Researcher: The target is fumarate hydratase from the Terrabacteria group, possibly a single domain of it.

Target sequence: MEKIIQLPINQADIDKLNIGDFVYLEGILYTARDASHSKMVELLNNNKPLPFEIKGQSIYYMGPSPTPTHLPCGSAGPTTSSRMDVYTPRLLEEGLRVMIGKGDRSQLVADSIKKNHAVYFGTIGGAGAYLGQCIKKMECIAFDELGAEAVYKLHIEKFPAIVLLK

Starting minibinder sequence: MTAEEKREVLTILFYITEALEGIIEYLEKNYPEESKEIQRRIRKVIKSIEKIEMELLRELAEQ

Co-folded model of the target and the binder:
């Protein structure tokens, strides 16, 4: 059966997911890569607010892409998730619940995901053009000086993902 | 194929691509100069699989 998961996710949906499940994600998703992660952890270390309310939220590790004139985002494939490993446990402690990317995570991150009752998805990286079509709205909300690595708020529909860790 | 069978094939292809990316990461870390041609060939295989994945995703969207 087709499984559709609404974002921001609730704990009941996380509890029902099994590793290897193919799902579609719909709703609100934030992008952030290593430069934005570094800035967010710096804010936390200085007791400053994050640029968005992170509790229950979802971060997509979106790779670089050119944007065609007729789409909000051209190609929207993931970058390698392990680049964010050093920052990830702190964000999970702050309430992050969904991460989307590709590739393996360190044992430290895997343990933190379990401890915080979170979930890590992989997405089908070669479907970057397809994933770009799933993005219905894209708005820069923080760190615009970082350009493509800025924090963007996305509205997504039928975004394919596979449960890798929980 | 049924929609369920297409999703199963997509999941399998995803894990195959993950493994191929792992090989590229290993080669880049340990043999960055001498493995460039091998990496290029593996990336061509990944691209072929990705075309199949995109076709299956579009078929699922039409059902």
């Amino acid at each position: 059966m087709e499984k559709i998961i609404q974002l921001p996710i609730n704990q009941a949906d996380i509890d029902k997911l099994n590793i290897g499940d193919f799902v579609y994600l719909e709703g609100i998703l934030y992008t952030a890569r290593d430069a934005s992660h570094s800035k967010m952890v710096e804010l936390l270390n200085n007791n400053k607010p994050l640029p968005f309310e992170i509790k229950g939220q979802s971060i997509y590790y979106m790779g670089p892409s050119p944007t065609p004139t007729h789409l909000p985002c051209g190609s929207a494939g993931p970058t390698t998730s392990s680049r964010m490993d050093v920052y990830t446990p702190r964000l999970l402690e702050e309430g992050l619940r969904v991460m989307i990317g590709k590739g393996d995570r360190s044992q430290l991150v895997a343990d933190s995901i379990k401890k915080n009752h979170a979930v890590y998805f992989g997405t089908i990286g070669g479907a970057g053009a397809y994933l770009g079509q799933c993005i219905k709205k894209m708005e820069c909300i923080a760190f615009d000086e970082l350009g493509a690595e800025a924090v963007y708020k996305l509205h997504i529909e039928k975004f394919p993902a596979i449960v890798l860790l929980k | 194929m049924t929609a369920e069978e297409k999703r199963e094939v997509l999941t399998i292809l995803f894990y195959i691509t993950e493994a191929l990316e792992g090989i590229i990461e290993y080669l880049e870390k340990n043999y960055p100069e001498e493995s460039k041609e091998i990496q290029r060939r593996i990336r061509k295989v990944i691209k072929s699989i990705e075309k199949i994945e995109m076709e299956l995703l579009r078929e699922l969207a039409e059902q």

Modeller: All structures and outcomes here come from predictions of the interface, and none reflects a measured affinity.

Researcher: How does the binder fare with F14N and E50Q?

Modeller: The pair is computed to be strongly unfavorable, so the starting design remains the parent. Its F14, on the first helix, lies against the target's G122, T123, I162 and L164, while E50, on the second, meets the target's G126. The mutant has no reliable pose. A small polar asparagine may cover that greasy patch poorly, although E50Q could also contribute.

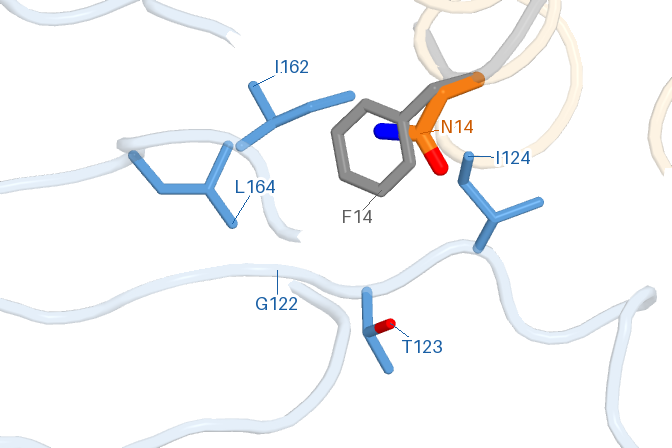
F14N laid onto the parent's pose near target T123, I162 and L164, with the old side chain gray, the new one orange and target residues blue. In every panel, a dashed line is a polar contact in that particular model; the text goes by what most predictions agree on, which may be fewer bonds.

Researcher: What about T11V with R58Y?

Modeller: This mutant is computed to be favorable and becomes the parent. Valine swaps threonine's hydroxyl for a methyl, keeping contact with the target's I162 and adding F22, both hydrophobic strand residues. On the second helix, R58 only grazes the target's Y130 and Q133, whereas tyrosine settles against Y130. Both substitutions plausibly improve nonpolar packing, and I can't divide the credit.

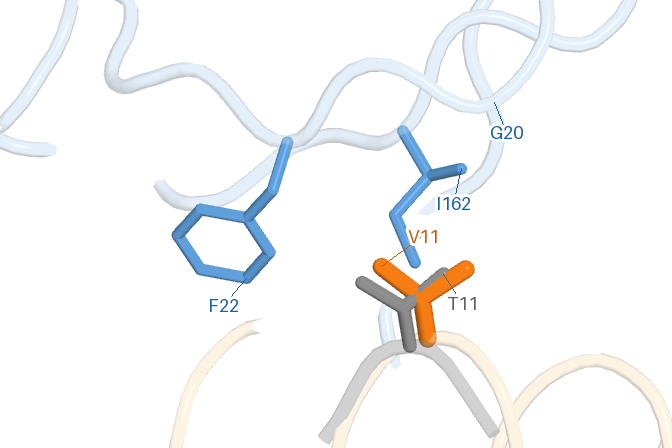
T11V beside target G20, F22 and I162.

Researcher: And L10I together with E53Q?

Modeller: They are computed to be favorable, and both carry forward. L10 rests on the target's F22, and isoleucine reaches I124 as well. Position 53 stays against that same I124 but sheds its charge, which may suit a hydrophobic neighbor. Elsewhere, binder E50 picks up target G125, while binder F14 and L57 lose target T123 and I124, respectively.

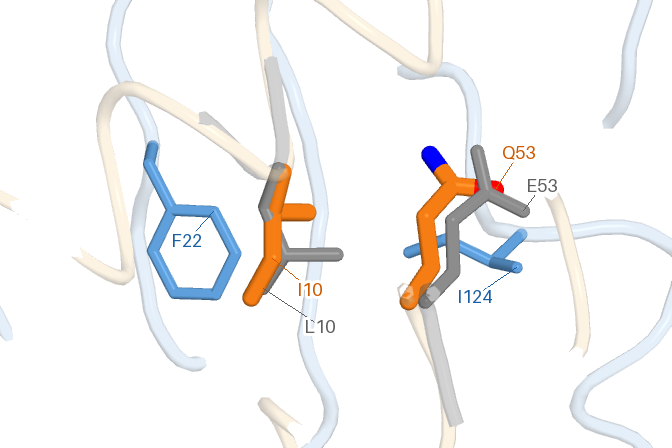
L10I and E53Q with target F22 and I124.

Researcher: What happens with F14L and L57E?

Modeller: The result is computed to be strongly unfavorable, and the parent stands. No dependable pose emerges. In the parent, F14 covers the target's G122, I162 and L164, and L57, on the second helix, sits among the target's F22, Y130 and P160. Burying a carboxylate among those rings is probably costly, but this mutant cannot separate that from the loss of the ring at 14.

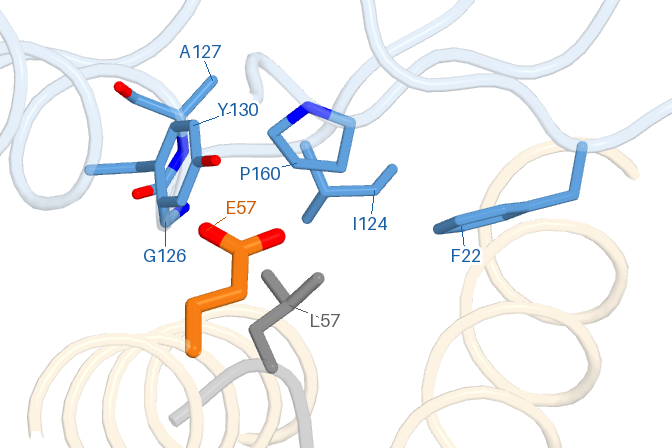
L57E among target F22, I124, Y130 and P160.

Researcher: Suppose we take E37G and M54I.

Modeller: That combination is computed to be favorable, giving a new parent. Position 37 has no lasting contact with the target as either residue, and position 54 meets the target's loop residue A127 before and after. Binder L57 regains target I124, while binder E50 loses its packing and backbone hydrogen bond with target G126. Branched isoleucine might seat the helix differently, but the contacts don't really explain the gain.

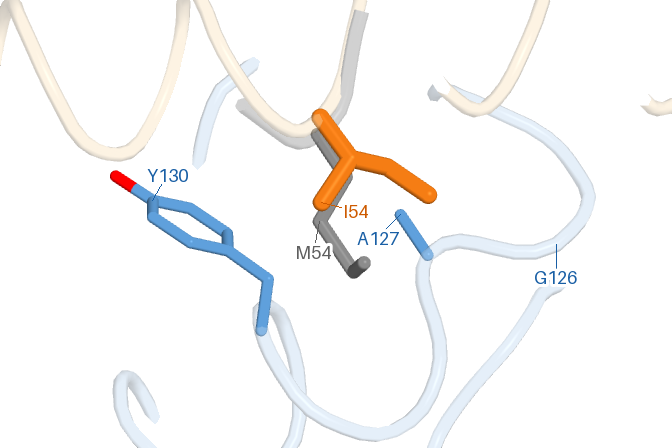
M54I near target G126, A127 and Y130.

Researcher: How do I10M and A61V compare?

Modeller: They are computed to be strongly unfavorable, and neither is kept. Methionine touches the target's F22 and I124 just as isoleucine does, and valine turns A61's glancing contact with the target's Y130 into real packing. The contacts leave the drop unexplained. A flexible methionine or a crowded valine could be responsible.

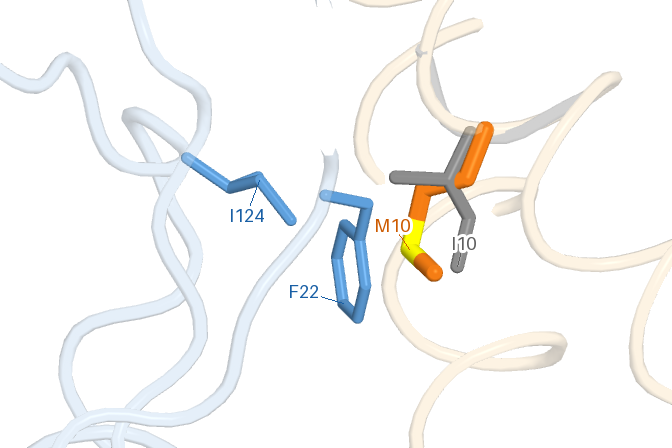
I10M next to target F22 and I124.

Researcher: What do V11I and Y58F do?

Modeller: Small as they are, together they are computed to be strongly unfavorable. V11 touches the target's F22 and I162, but isoleucine retains only F22, so the extra carbon may fit badly. Phenylalanine at 58 still lies on the target's Y130, though without a hydroxyl. Either could matter, and the parent keeps valine and tyrosine.

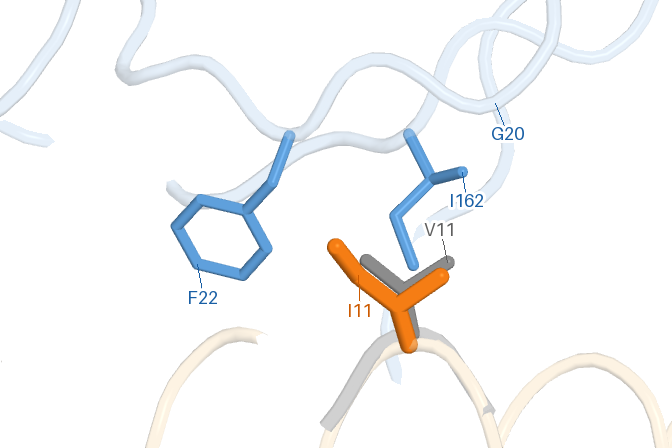
V11I with target G20, F22 and I162.

Researcher: And if the substitutions are F14W and E18K?

Modeller: That mutant is computed to be unfavorable and is dropped. On the first helix, E18 hydrogen-bonds to the backbone of the target's G103 but sits near the like-charged D104. Lysine trades that bond for a salt bridge with D104. Tryptophan keeps the target's I162 and L164 and loses G122, while binder I54 gains target G126. The bulkier ring or the lost hydrogen bond may outweigh the better charge pairing.

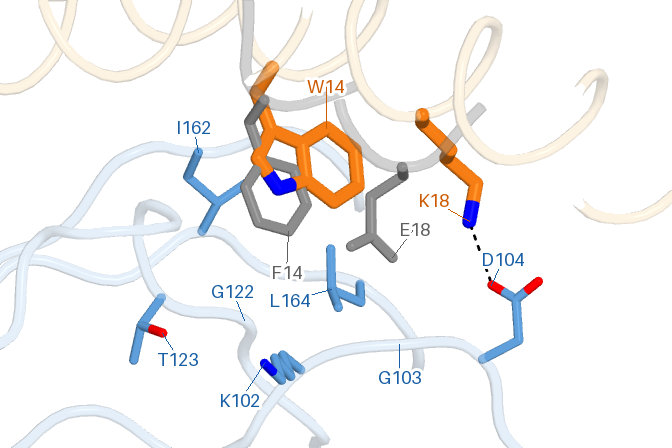
F14W and E18K near target G103, D104, G122, I162 and L164.

Researcher: Where does V11L with L60M land?

Modeller: It is computed to be strongly unfavorable, leaving the parent in place. Leucine at 11 holds the target's I162 but lets go of F22, and binder L57 loses F22 too. Position 60 only brushes the target's Y24 either way. As with isoleucine, a larger side chain at 11 fails to span both of valine's partners, which suggests a tight fit.

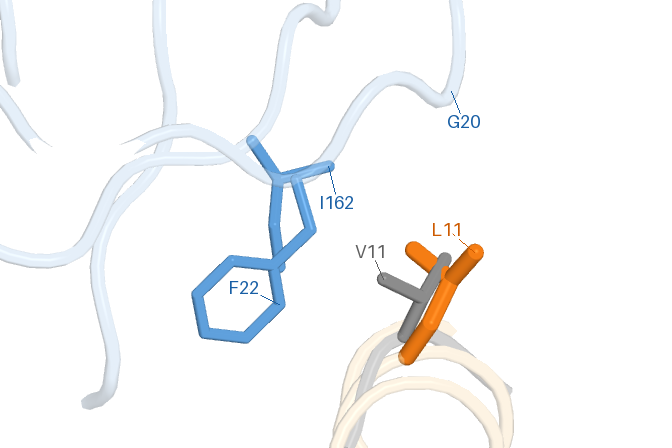
V11L beside target G20, F22 and I162.

Researcher: How about F14M and L57A?

Modeller: These are computed to be strongly unfavorable, so the parent is unchanged. L57 packs with the target's F22, I124, Y130 and P160, and alanine reaches only Y130, probably leaving a hollow. Methionine at 14 keeps target G122 and I162 and exchanges L164 for T123. Binder E18 gains packing on target G103, and binder E21 forms a salt bridge with target K102, without rescuing the mutant.

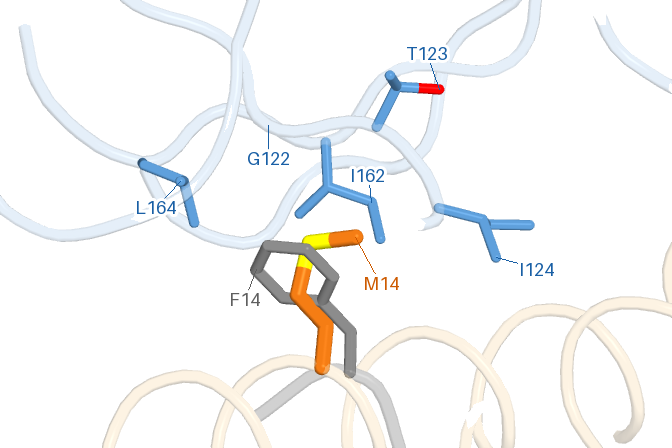
F14M with target G122, T123, I162 and L164.

Researcher: What comes of E50K plus Y58F?

Modeller: This pairing is computed to be strongly unfavorable and is set aside. Lysine meets the target's G125 as glutamate does, and F58 touches the target's Y130 and Q133. Binder E18 loses its hydrogen bond to target G103. Both mutants containing Y58F do badly, hinting that the hydroxyl is useful, though each has a second substitution and the contacts show no role for it.

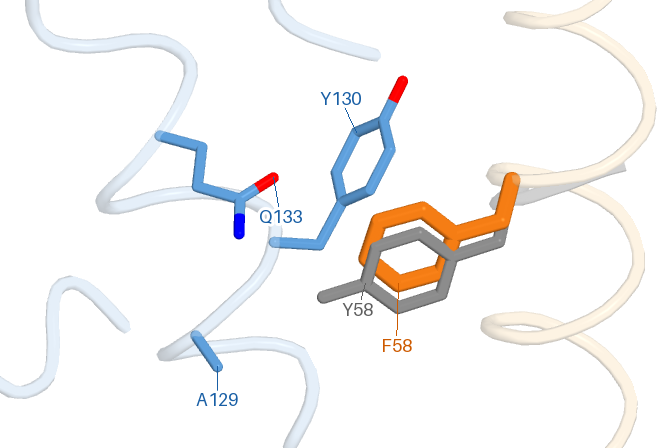
Y58F near target A129, Y130 and Q133.

Researcher: And V11E with F14M?

Modeller: The mutant is computed to be unfavorable, and we stay with the parent. Glutamate at 11 keeps the target's I162 but exchanges F22 for G20, putting a charge beside a nonpolar surface. M14 retains phenylalanine's partners and adds target T123 and I124, and binder E18 packs against target G103. Broader contact is not enough here, perhaps because of that charge.

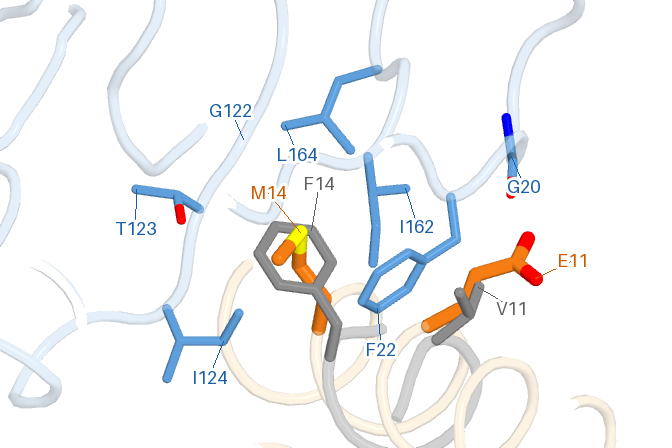
F14M and V11E among target G20, F22, T123, I124, I162 and L164.

Researcher: What is the outcome for R7W and Q53F?

Modeller: It is computed to be strongly unfavorable, so neither goes forward. R7, early in the first helix, leans on the target's F22, and tryptophan extends to M1 and E2 as well. F53 stays on the target's I124. Binder F14 regains target T123, and binder E50 recovers its packing and hydrogen bond with target G126. These gains don't account for the result, though exchanging polar side chains for large rings may carry a cost.

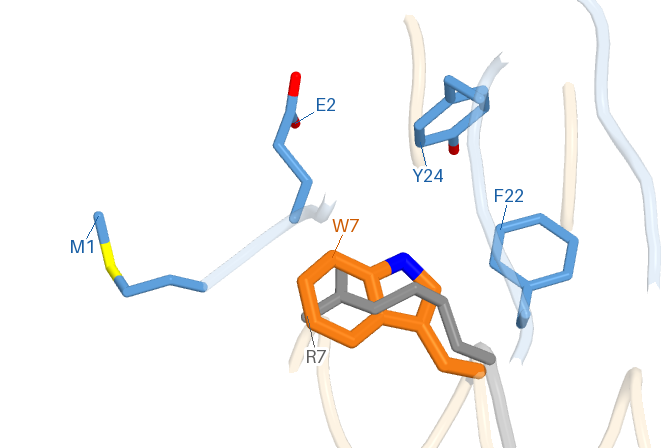
R7W beside target M1, E2, F22 and Y24.

Researcher: How does F14L do alongside E18M?

Modeller: Together they are computed to be favorable, and this mutant is the new parent. Methionine gives up the hydrogen bond to the target's G103, but removes the charge near D104 and packs with G103, D104 and L164. Leucine at 14 keeps only target I162. Meanwhile binder V11 gains target G20, and binder Y15 gains target L164. The smaller leucine may let its neighbors settle closer. Its acceptance here also makes L57E the likelier culprit in the earlier F14L mutant.

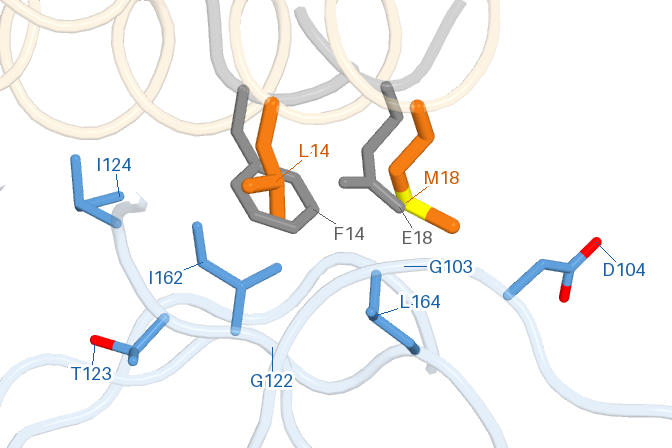
F14L and E18M with target G103, D104, I162 and L164.

Researcher: What about E4R and L57F?

Modeller: They are computed to be strongly unfavorable and are discarded. Phenylalanine keeps all of L57's partners and adds the target's Y24, but binder V11 comes away from target G20. E4 hardly touches the target's M1, and arginine makes no stable contact. I suspect the ring is too large for the site and shifts the binder.

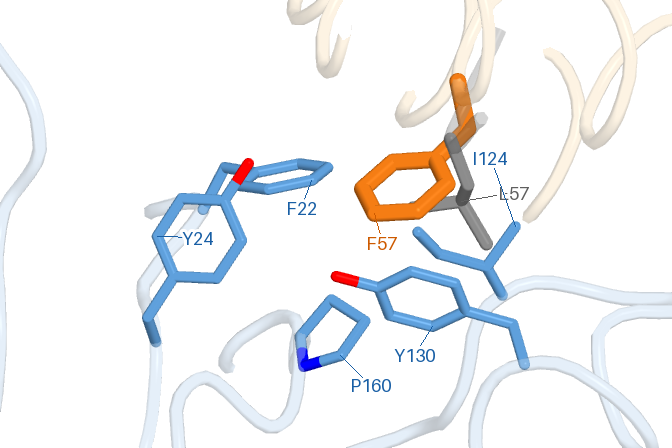
L57F among target F22, Y24, I124, Y130 and P160.

Researcher: And E50P combined with L57Q?

Modeller: That is computed to be strongly unfavorable, so the parent holds. The binder adopts a different pose. Q57 packs against the target's F22 and hydrogen-bonds to its backbone, abandoning I124, Y130 and P160. Position 50 moves from target G125 to I124. Proline may distort the second helix, and glutamine probably suits leucine's hydrophobic site poorly.

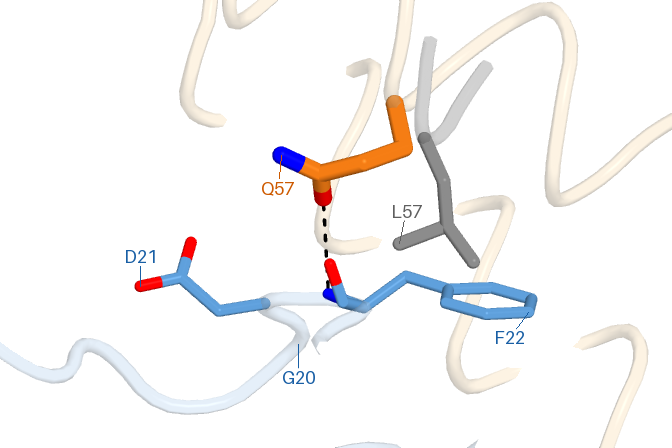
L57Q near target G20, D21 and F22, with the old binder laid onto the new pose.

Researcher: What follows from E4Q and Y15I?

Modeller: The pair is computed to be roughly neutral, and the parent is retained. E4's faint touch on the target's M1 disappears, as does Y15's packing against the target's L164. Neither new side chain makes a consistent contact, which suggests these positions contribute little.

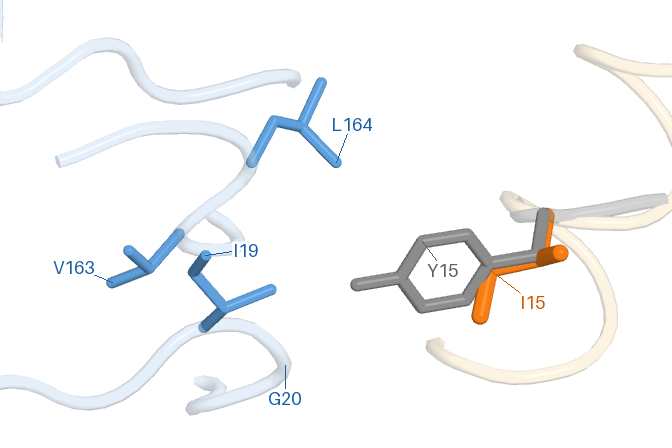
Y15I near target I19, G20, V163 and L164.

Researcher: How do E4D and L57R fare?

Modeller: This mutant is computed to be strongly unfavorable, with no trustworthy pose, and is not adopted. Aspartate merely shortens a side chain that skims the target's M1. Arginine brings length and charge to the site formed by the target's F22, I124, Y130 and P160, making it the more probable cause.

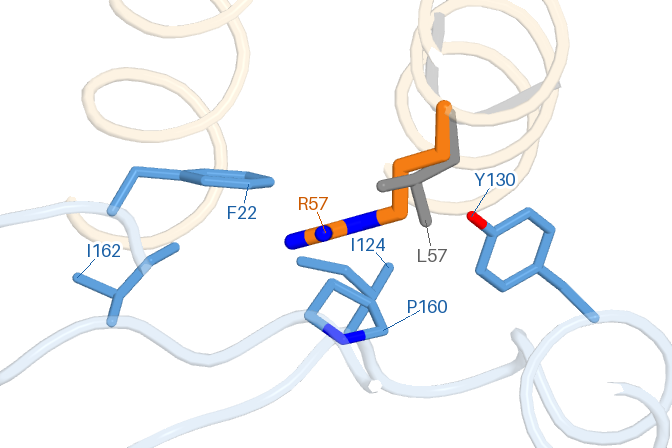
L57R laid onto the parent's pose among target F22, I124, Y130 and P160.

Researcher: What about R7M with I54H?

Modeller: They are computed to be unfavorable, so the parent stays. Methionine keeps R7's contact with the target's F22 and adds Y24, while histidine meets the target's A127 as isoleucine does. A polar ring might suit that small nonpolar partner less well, but the contacts don't settle the cause.

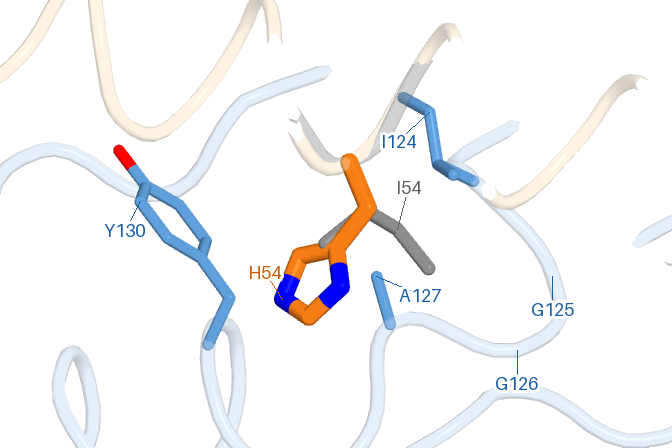
I54H near target G126, A127 and Y130.

Researcher: Which design is best overall?

Modeller: The one carrying L10I, T11V, F14L, E18M, E37G, E53Q, M54I and R58Y. It is computed to be far more favorable than the start, with a confidently predicted interface.

Final sequence: MTAEEKREVIVILLYITMALEGIIEYLEKNYPEESKGIQRRIRKVIKSIEKIQIELLYELAEQ

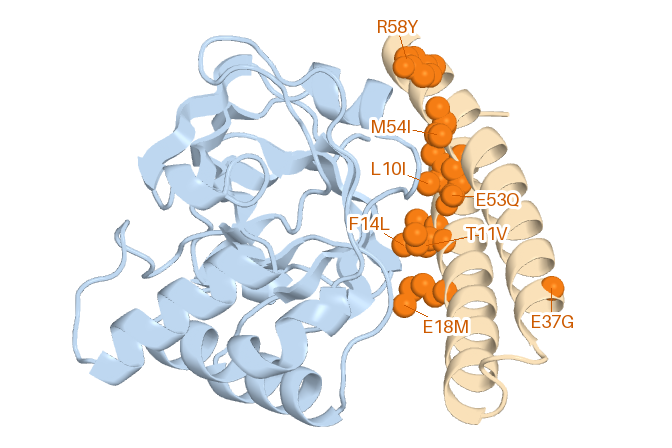
The final complex, with the target pale blue, the binder pale orange and side chains that differ from the start as orange spheres.

Researcher: So what does this target want from a binder?

Modeller: The predictions favor closely fitted, mostly nonpolar side chains, with the caution that every substitution comes paired with another. On the first helix, that means isoleucine at 10 against the target's F22 and I124, compact valine at 11 across the target's G20, F22 and I162, and leucine at 14 with methionine at 18 covering the target's I162, L164, G103 and D104. On the second, leucine at 57 appears central, meeting the target's F22, I124, Y130 and P160. Around it, the predictions prefer neutral glutamine at 53 on target I124, isoleucine at 54 on target A127 and tyrosine at 58 on target Y130. Binder positions 4 and 15 look more forgiving.

The predictions argue against charged, polar, tiny or aromatic replacements at 57, larger or charged residues at 11, and probably proline at 50 or losing the hydroxyl at 58. They also discourage adding bulk just to gain contacts, since several mutants that touch more of the target are computed to be unfavorable.